User: The target is the regulator of nucleoside diphosphate kinase from Rubripirellula obstinata.

Target sequence: MLPDIITMNSTIELIDLDRDESETLTLVYPDEASSAEGKLSILSPLGSELLGRRVGESVTLHLLQRETRKRVQKVAFQPERVGAFNL

Starting antibody Fv, with heavy (HC) and light (LC) chains each numbered sequentially: VH: QVQLQESGPGLVKPSETLSLTCTVSGGSIEKSFWSWIRQPPGKGLEWIGYILAFVGDEYNPSLKSRVTISVDTAKNQFSLNLNSVTAADTAVYYCARIENHSENYHEPGAVIEVWGQGTPVTVSS VL: DIVMTQSPLSLPVTPGEPASMSCRSSQSLLNDNGYNLLDWYLQKPGQSPQLLIYLASNRFSGVSDRFSGSGSGTNFTLKISRVEAEDVGVYYCMQWLQIPFTFGPGTKVDIK

Here is the predicted structure of the unmutated complex.
């Protein structure tokens, strides 16, 4: 598993290119979504754009006639559980 | 059918924080923009702001220094916090869903189709 | 901020007659794709606002065909072909081209 590619359960650091603010979230299946834990559903507008992206790539969302741009700064795979689940 | 219900105290003292919650039923909170609008007594409507979880928020510049909208996905709720209130913040507060027509950038739809019933808030000593 | 104005502010009507009201914006509400980002709402007495017309001229689902919207750019009109008693309330236009979203002051429609 390449650490610079976003896959399910990746923990992702994003920077908002317009506000110069960063955030960290984990891409999950919908039944695991939780804003309090930073877990973003794959079915959300942002989540669906992030899957398969690499560090250094930007995603653009066109929402409410506005453009929102985020850049992928870091990707980490959630360590699963260890040796039994090496990906 | 999405339904929205405001809740919170109807009376807030000057200089304190107004906190309201909107409970969403019949839909996923993560897929829409959620908004607050207010209406002072005898006056028109004033848009406060919106949020889409993890994507971003925008606020009316007149309130931006005092206002926060946040989402609690576990409770399927979103909230309004307005700091340092004065009598000028007395109003009926509405929560609303902004329709997510975002993927049809070239063919926009209506922006506010669903409103809560409104909750009156008075700022008084 | 885009300033929205409405006229008349008070519109007394007789049931069965037509009614017309206008909304103006301080700048064009056309987006880059040629849509006017202007919506009309009705707030009946004691109720929350409800959507009538979106994008200047499109009737929202379930809204009577007695309502029609027209106009472009900075000037918009809402018409009721035959007023009914349930049409009483305050009609607001709202622009959403720019933050902040702004409403007009409203046209209060009431029975004479």
């Amino acid at each position: 598993m390449l650490p610079d590619i976003i896959t399910m359960n990746s923990t992702i650091e994003l920077i908002d290119l317009d506000r110069d603010e960063s955030e960290t979230l984990t891409l999950v299946y919908p039944d695991e979504a939780s804003s309090a834990e930073g877990k973003l559903s794959i079915l959300s507008p942002l989540g669906s754009e992030l899957l398969g992206r690499r560090v250094g790539e930007s995603v653009t969302l066109h929402l409410l006639q506005r453009e929102t741009r985020k850049r992928v700064q870091k990707v980490a795979f959630q360590p699963e559980r260890v040796g039994a689940f090496n990906l | 059918q999405v339904q929205l219900q405001e809740s919170g105290p109807g009376l807030v003292k000057p200089s304190e924080t107004l906190s309201l919650t909107c409970t969403v039923s019949g839909g996923s909170i993560e897929k829409s923009f959620w908004s607050w609008i207010r209406q002072p007594p005898g006056k028109g409507l004033e848009w406060i702001g919106y949020i889409l979880a993890f994507v971003g928020d925008e606020y009316n510049p007149s309130l931006k220094s005092r206002v926060t909208i946040s989402v609690d996905t576990a409770k399927n709720q979103f909230s309004l916090n307005l700091n340092s209130v004065t009598a000028a913040d007395t109003a009926v507060y509405y929560c609303a869903r902004i329709e997510n027509h975002s993927e049809n950038y070239h063919e926009p739809g209506a922006v506010i189709e669903v409103w809560g019933q409104g909750t009156p808030v008075t700022v008084s000593s | 901020d885009i300033v929205m104005t409405q006229s008349p502010l008070s519109l007394p009507v007789t049931p069965g007659e037509p009614a017309s009201m206008s909304c103006r914006s301080s700048q064009s509400l056309l987006n880059d794709n040629g849509y006017n980002l202007l919506d009309w709402y009705l707030q009946k007495p004691g109720q929350s606002p409800q959507l009538l017309i979106y994008l200047a001229s499109n009737r929202f689902s379930g809204v009577s065909d007695r309502f029609s919207g027209s106009g472009s750019g900075t000037n918009f009109t809402l018409k009721i072909s035959r007023v009914e008693a349930e049409d009483v309330g305050v009609y607001y236009c709202m622009q959403w081209l720019q933050i902040p979203f702004t409403f007009g002051p409203g046209t209060k429609v009431d029975i004479k």

Model: All structures and binding effects here are model predictions, so experiments might show something different.

User: What does HC N100A do?

Model: It scores level with the parent, the starting design, which stays. The CDR-H3 asparagine only grazes target L63 and alanine makes no lasting contact, so there seems little to lose.

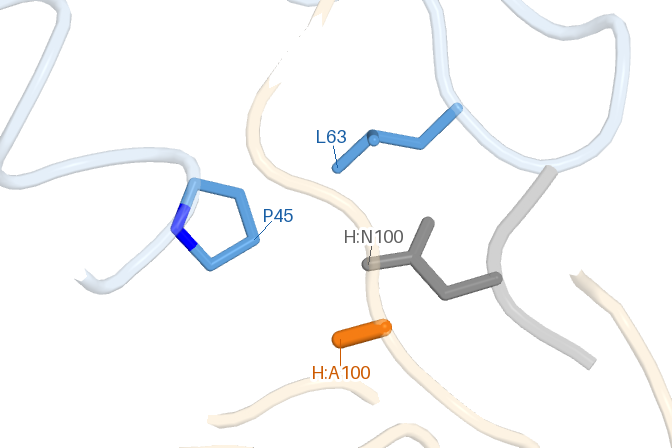
HC N100A near target P45 and L63, with the old side chain gray, the new one orange and target residues blue. These views use one predicted model apiece and draw its polar contacts as dashes; the text goes by what most predictions agree on, which may be fewer bonds.

User: And HC I98L with HC Y105E?

Model: The pair ties with the parent and is not kept. Leucine rests against target L64 as isoleucine does, a similar hydrophobic contact. Neither residue at HC 105, also in CDR-H3, engages the target.

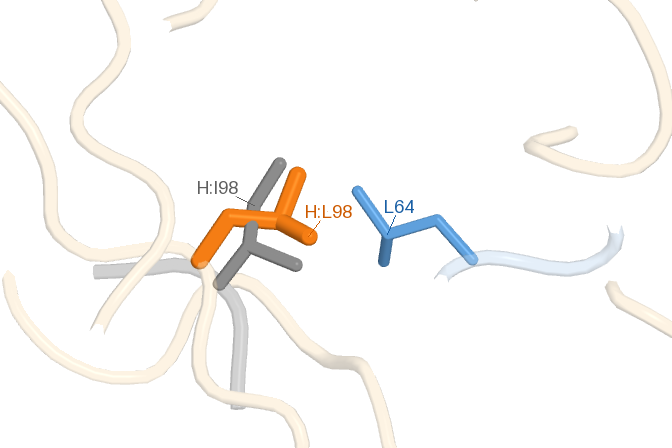
HC I98L beside target L64.

User: How about HC V55I plus LC F101V?

Model: That scores below the parent. HC V55, in CDR-H2, lies against target L61 and T68 and hydrogen-bonds to K70 through its backbone, while LC F101 has no stable target contact. The variant cannot be placed reliably, so neither swap can be singled out.

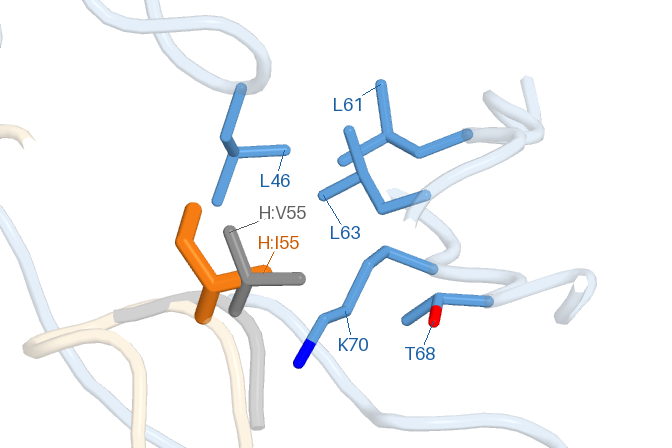
HC V55I among target L46, L61, L63, T68 and K70.

User: What happens with HC Y50G and HC D57P?

Model: They score below the parent, and the binding position is uncertain. Glycine removes a ring that leans on target L64. Proline removes the charge that pairs with target R19 and, lacking an amide hydrogen, may disrupt the backbone hydrogen bond to it. Either CDR-H2 change could be responsible.

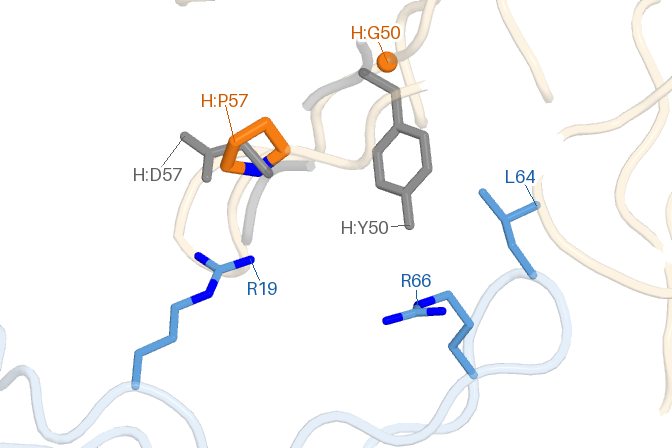
HC Y50G and D57P with target R19, L64 and R66.

User: Does HC Y105I change anything?

Model: It scores about the same as the parent, which stays. Neither tyrosine nor isoleucine holds a target contact here.

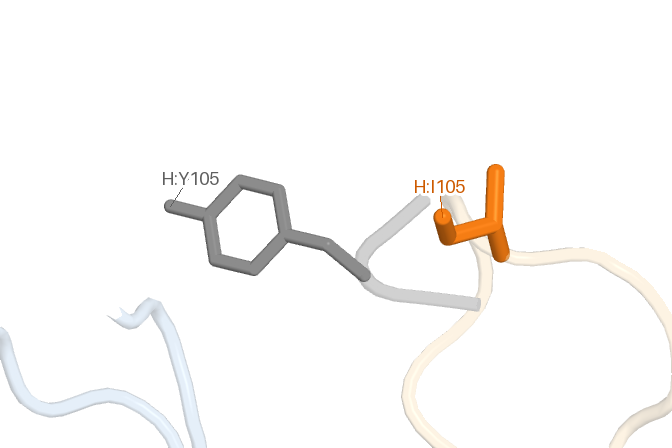
HC Y105I, with the old binder overlaid on the new pose and no target residue close enough to draw.

User: And HC Y105E alone?

Model: This also ties and is left behind. Glutamate finds no partner, though HC V55 picks up target L46. In this parent, HC 105 appears indifferent to aromatic, aliphatic or acidic chemistry.

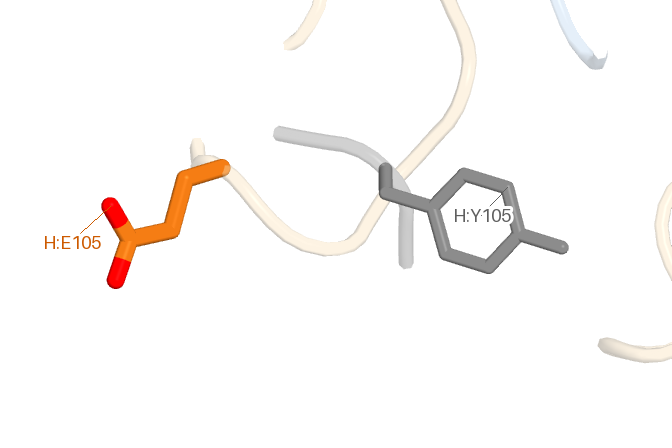
HC Y105E, with the old binder overlaid on the new pose and no target residue in drawing range.

User: What about HC A110P?

Model: It scores far above the parent and takes its place. Alanine has no lasting target contact, whereas proline sits against L64 in the target's L63–R66 loop. HC Y50 gains a hydrogen bond to the L64 backbone and LC I99 meets target Q65, while contacts with target G38 and T68, and that of LC L37 with Q65, drop away. The proline ring probably offers the leucine a nonpolar surface while stiffening CDR-H3.

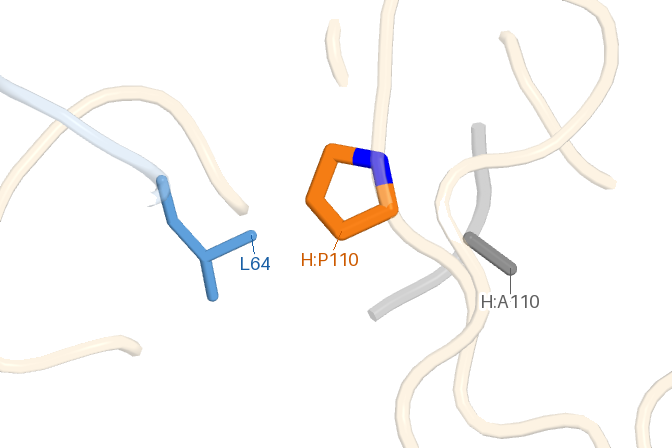
HC A110P next to target L64.

User: How do HC Y50V and LC Q98L fare together?

Model: They score below the new parent. Valine still reaches target L64, but loses tyrosine's contact with L63 and its hydrogen bond to the L64 backbone. LC Q98 only brushes target Q65, leucine gives that up, and LC I99 loses Q65 too. The tyrosine looks the costlier loss, though the pair cannot prove it.

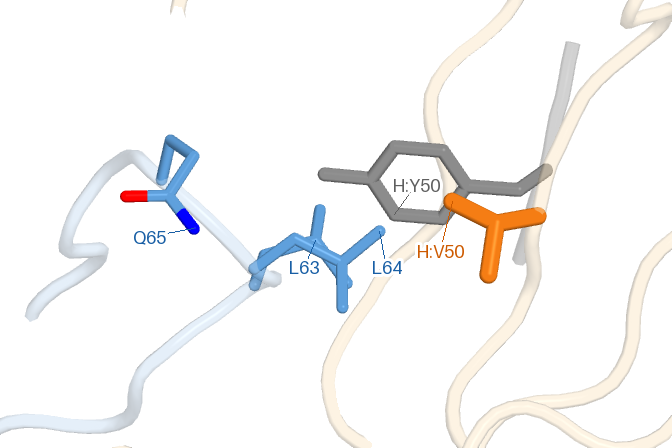
HC Y50V with target L63, L64 and Q65.

User: What comes of HC E30W with HC A53L?

Model: This step scores above the parent, and both swaps carry forward. In CDR-H1, glutamate only skims the target, whereas tryptophan spreads over target A33, S34, L40, S41 and S44. In CDR-H2, leucine reaches the target's helical S35, which alanine does not. Both plausibly bury more surface, so they share the credit.

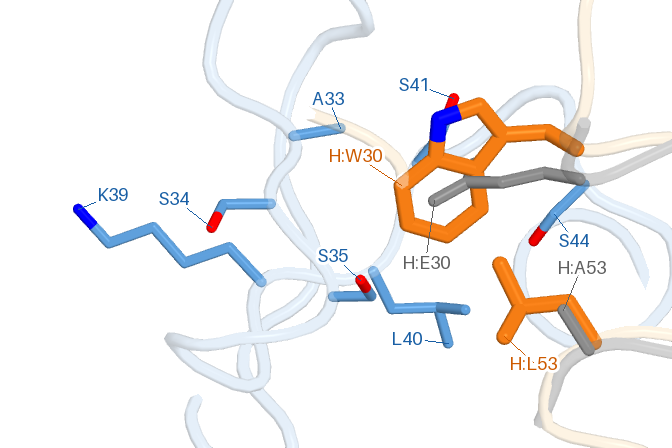
HC E30W and A53L with target A33, S34, S35, K39, L40, S41 and S44.

User: And HC L52T?

Model: It scores far below the parent. The CDR-H2 leucine touches both target P45 and L63, two nonpolar side chains. Threonine is shorter and more polar, so it probably fills that space poorly, but its complex is too uncertain to read contacts from.

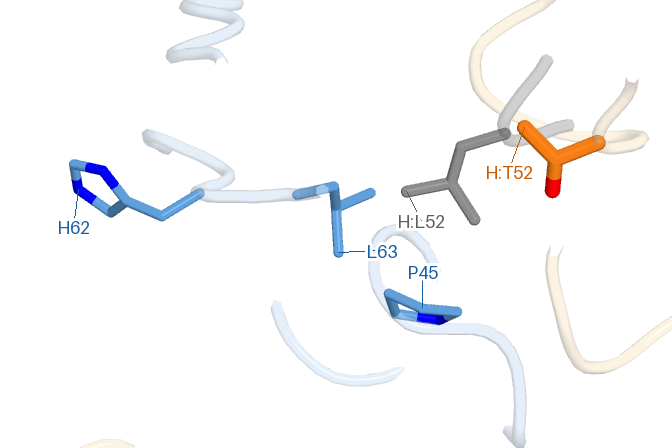
HC L52T near target P45, H62 and L63.

User: What about HC G56V together with HC D57Y?

Model: The pair scores far below the parent, and the pose moves. Valine grazes target T68 where glycine grazes L63. Tyrosine, replacing an aspartate that here only brushes target R66, lies against R19 and hydrogen-bonds to E21. Despite other new contacts, HC W30 loses target S41, HC K31 loses L43, and HC Y50 loses its bond to L64. The added bulk, or the loss of glycine's flexibility, may push the binder out of place.

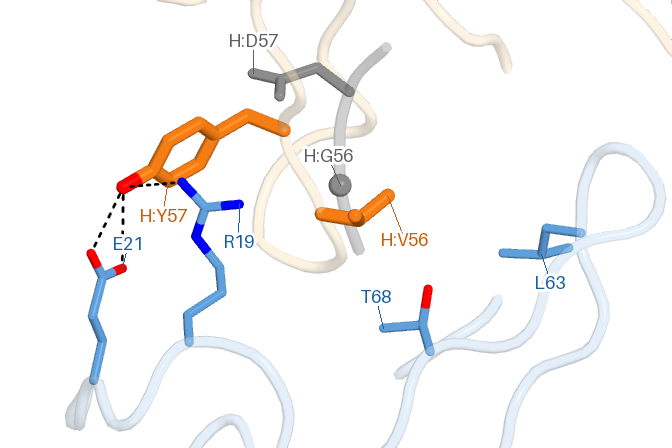
HC G56V and D57Y with target R19, E21, L63 and T68.

User: What does LC Q98F do?

Model: It scores on a par with the parent and is not adopted. Both side chains merely skim target Q65. Such tolerance at this CDR-L3 position supports the inference that HC Y50V drives the earlier drop with LC Q98L.

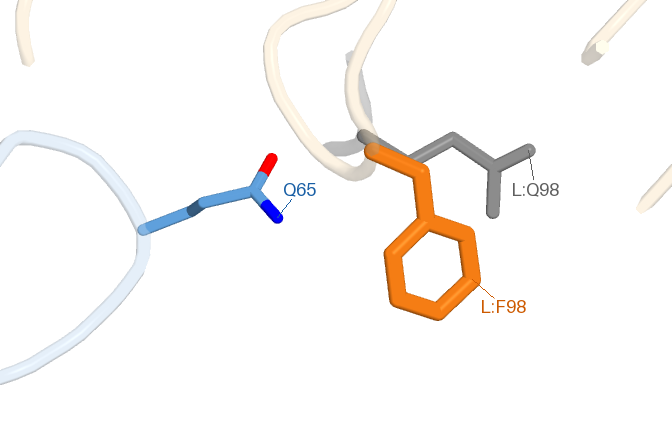
LC Q98F beside target Q65.

User: And HC P110T?

Model: Threonine scores far below the parent. It loses proline's contact with target L64, the HC Y50 hydrogen bond disappears, and HC L52 and V55 let go of target L63. New contacts with target K70, T68 and Q65 do not compensate. Since alanine also lacks the L64 contact and the Y50 bond, proline seems to organize this part of the interface.

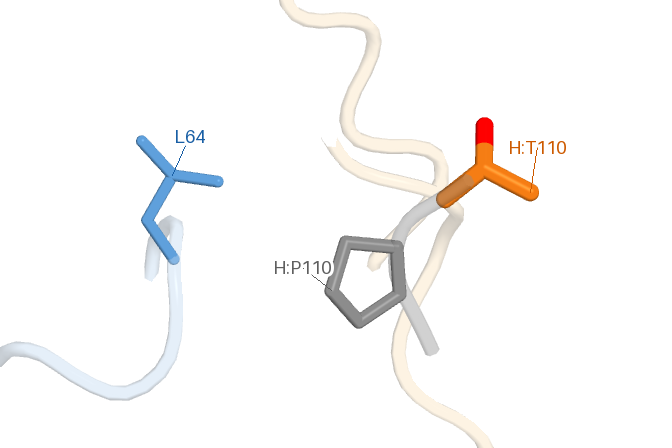
HC P110T near target L64.

User: How does HC L52G fare?

Model: It scores far below the parent. Glycine gives up target P45 and L63, the binder shifts, and HC K31 loses target L43. Together with the threonine result, this suggests HC 52 needs a sizable hydrophobic side chain.

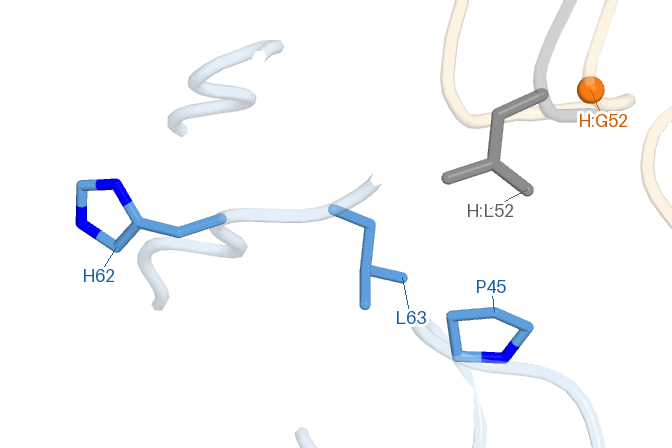
HC L52G with target P45, H62 and L63.

User: What about HC I98T and HC P108G?

Model: Together they score above the parent and replace it. Threonine keeps isoleucine's contact with target L64, and HC 108 has no stable target contact either way. HC L52 and V55 lose target L63, and LC L97 loses a backbone hydrogen bond to Q65, so the contacts do not explain the gain. CDR-H3 may settle more comfortably, but neither swap is tested alone.

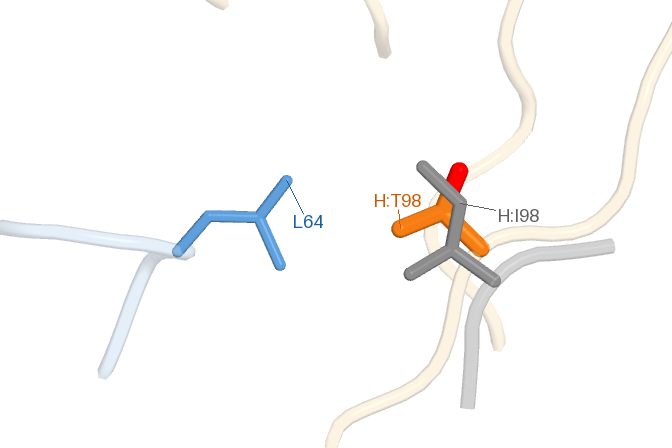
HC I98T against target L64.

User: Does LC N33D matter?

Model: It scores even with the parent, which stays. Neither residue at this CDR-L1 position engages the target, so the added charge has no partner there, although HC V55 regains target L63.

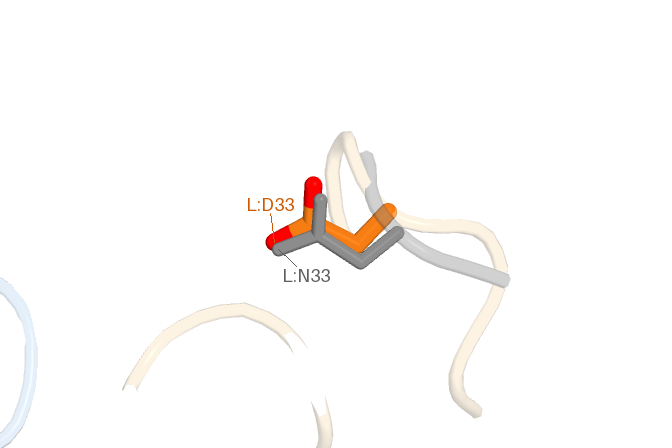
LC N33D, with no target residue near enough to draw.

User: And HC N100S with HC E113D?

Model: These score below the parent. Serine loses asparagine's faint touch on target L64, and neither acid at HC 113 contacts the target. HC L52 and V55 even regain target L63, so contacts say little about the drop. HC N100A is neutral in the starting design, which hints at E113D disturbing CDR-H3, but both the parent and the substitute differ here.

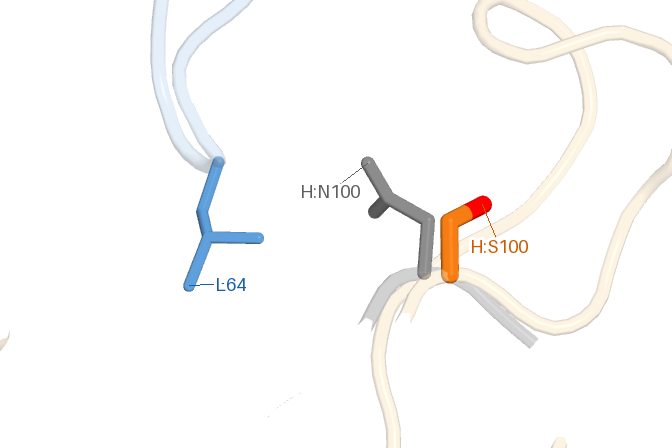
HC N100S near target L64.

User: What about LC N33D plus LC I99L?

Model: The pair scores about level with the parent and is not kept. Neither position holds a target contact before or after. HC L52 and V55 recover target L63, again without a predicted benefit.

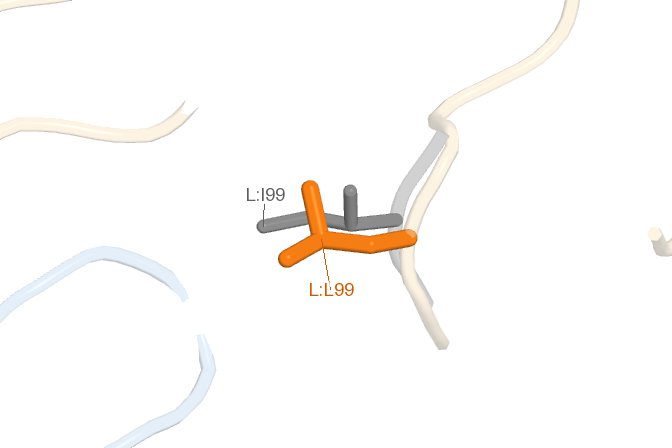
LC I99L, with no target residue within drawing range.

User: Which design is best overall, and what does this target want?

Model: The best carries HC E30W, A53L, I98T, P108G and A110P. It scores far above the start, with a confidently predicted interface.

Final sequence: VH: QVQLQESGPGLVKPSETLSLTCTVSGGSIWKSFWSWIRQPPGKGLEWIGYILLFVGDEYNPSLKSRVTISVDTAKNQFSLNLNSVTAADTAVYYCARTENHSENYHEGGPVIEVWGQGTPVTVSS VL: DIVMTQSPLSLPVTPGEPASMSCRSSQSLLNDNGYNLLDWYLQKPGQSPQLLIYLASNRFSGVSDRFSGSGSGTNFTLKISRVEAEDVGVYYCMQWLQIPFTFGPGTKVDIK

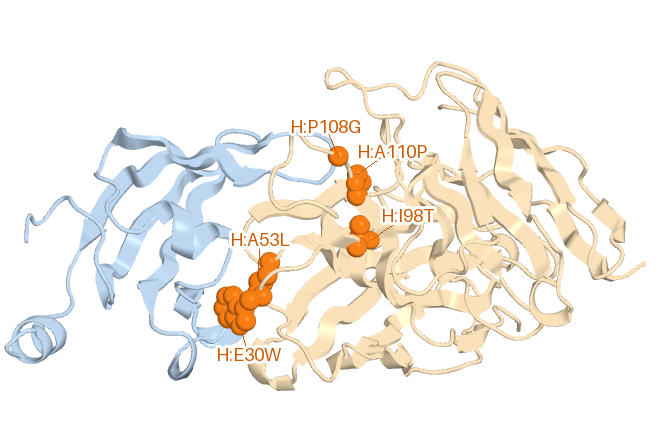
The whole final complex, with the target pale blue, the binder pale orange and side chains that differ from the start as orange spheres.

The predictions favor surrounding target L64 with rings and other nonpolar surface, supplied by HC F33, Y50, T98 and P110 and LC F101. Proline at HC 110 has the clearest support, and tyrosine at HC 50 adds a hydrogen bond to the L64 backbone. Leucine at HC 52 covers target P45.

They also favor bulky hydrophobic residues around target A33–S44, with HC W30 and L53 supported as a pair. Other contacts are modelled but never tested singly: HC F54 lies against target L25 and L40, HC V55 meets L61 and K70, framework HC T73 hydrogen-bonds to S35, and the acidic HC D57 and E58 pair with R19 and R66.

The predictions argue against small or polar residues at HC 52 and against alanine or threonine at HC 110. On the evidence of paired swaps, they also discourage shrinking HC Y50 or enlarging HC G56 and D57 together. The swaps tried at HC 105 and LC 33 make little difference, and extra contacts alone do not ensure stronger predicted binding.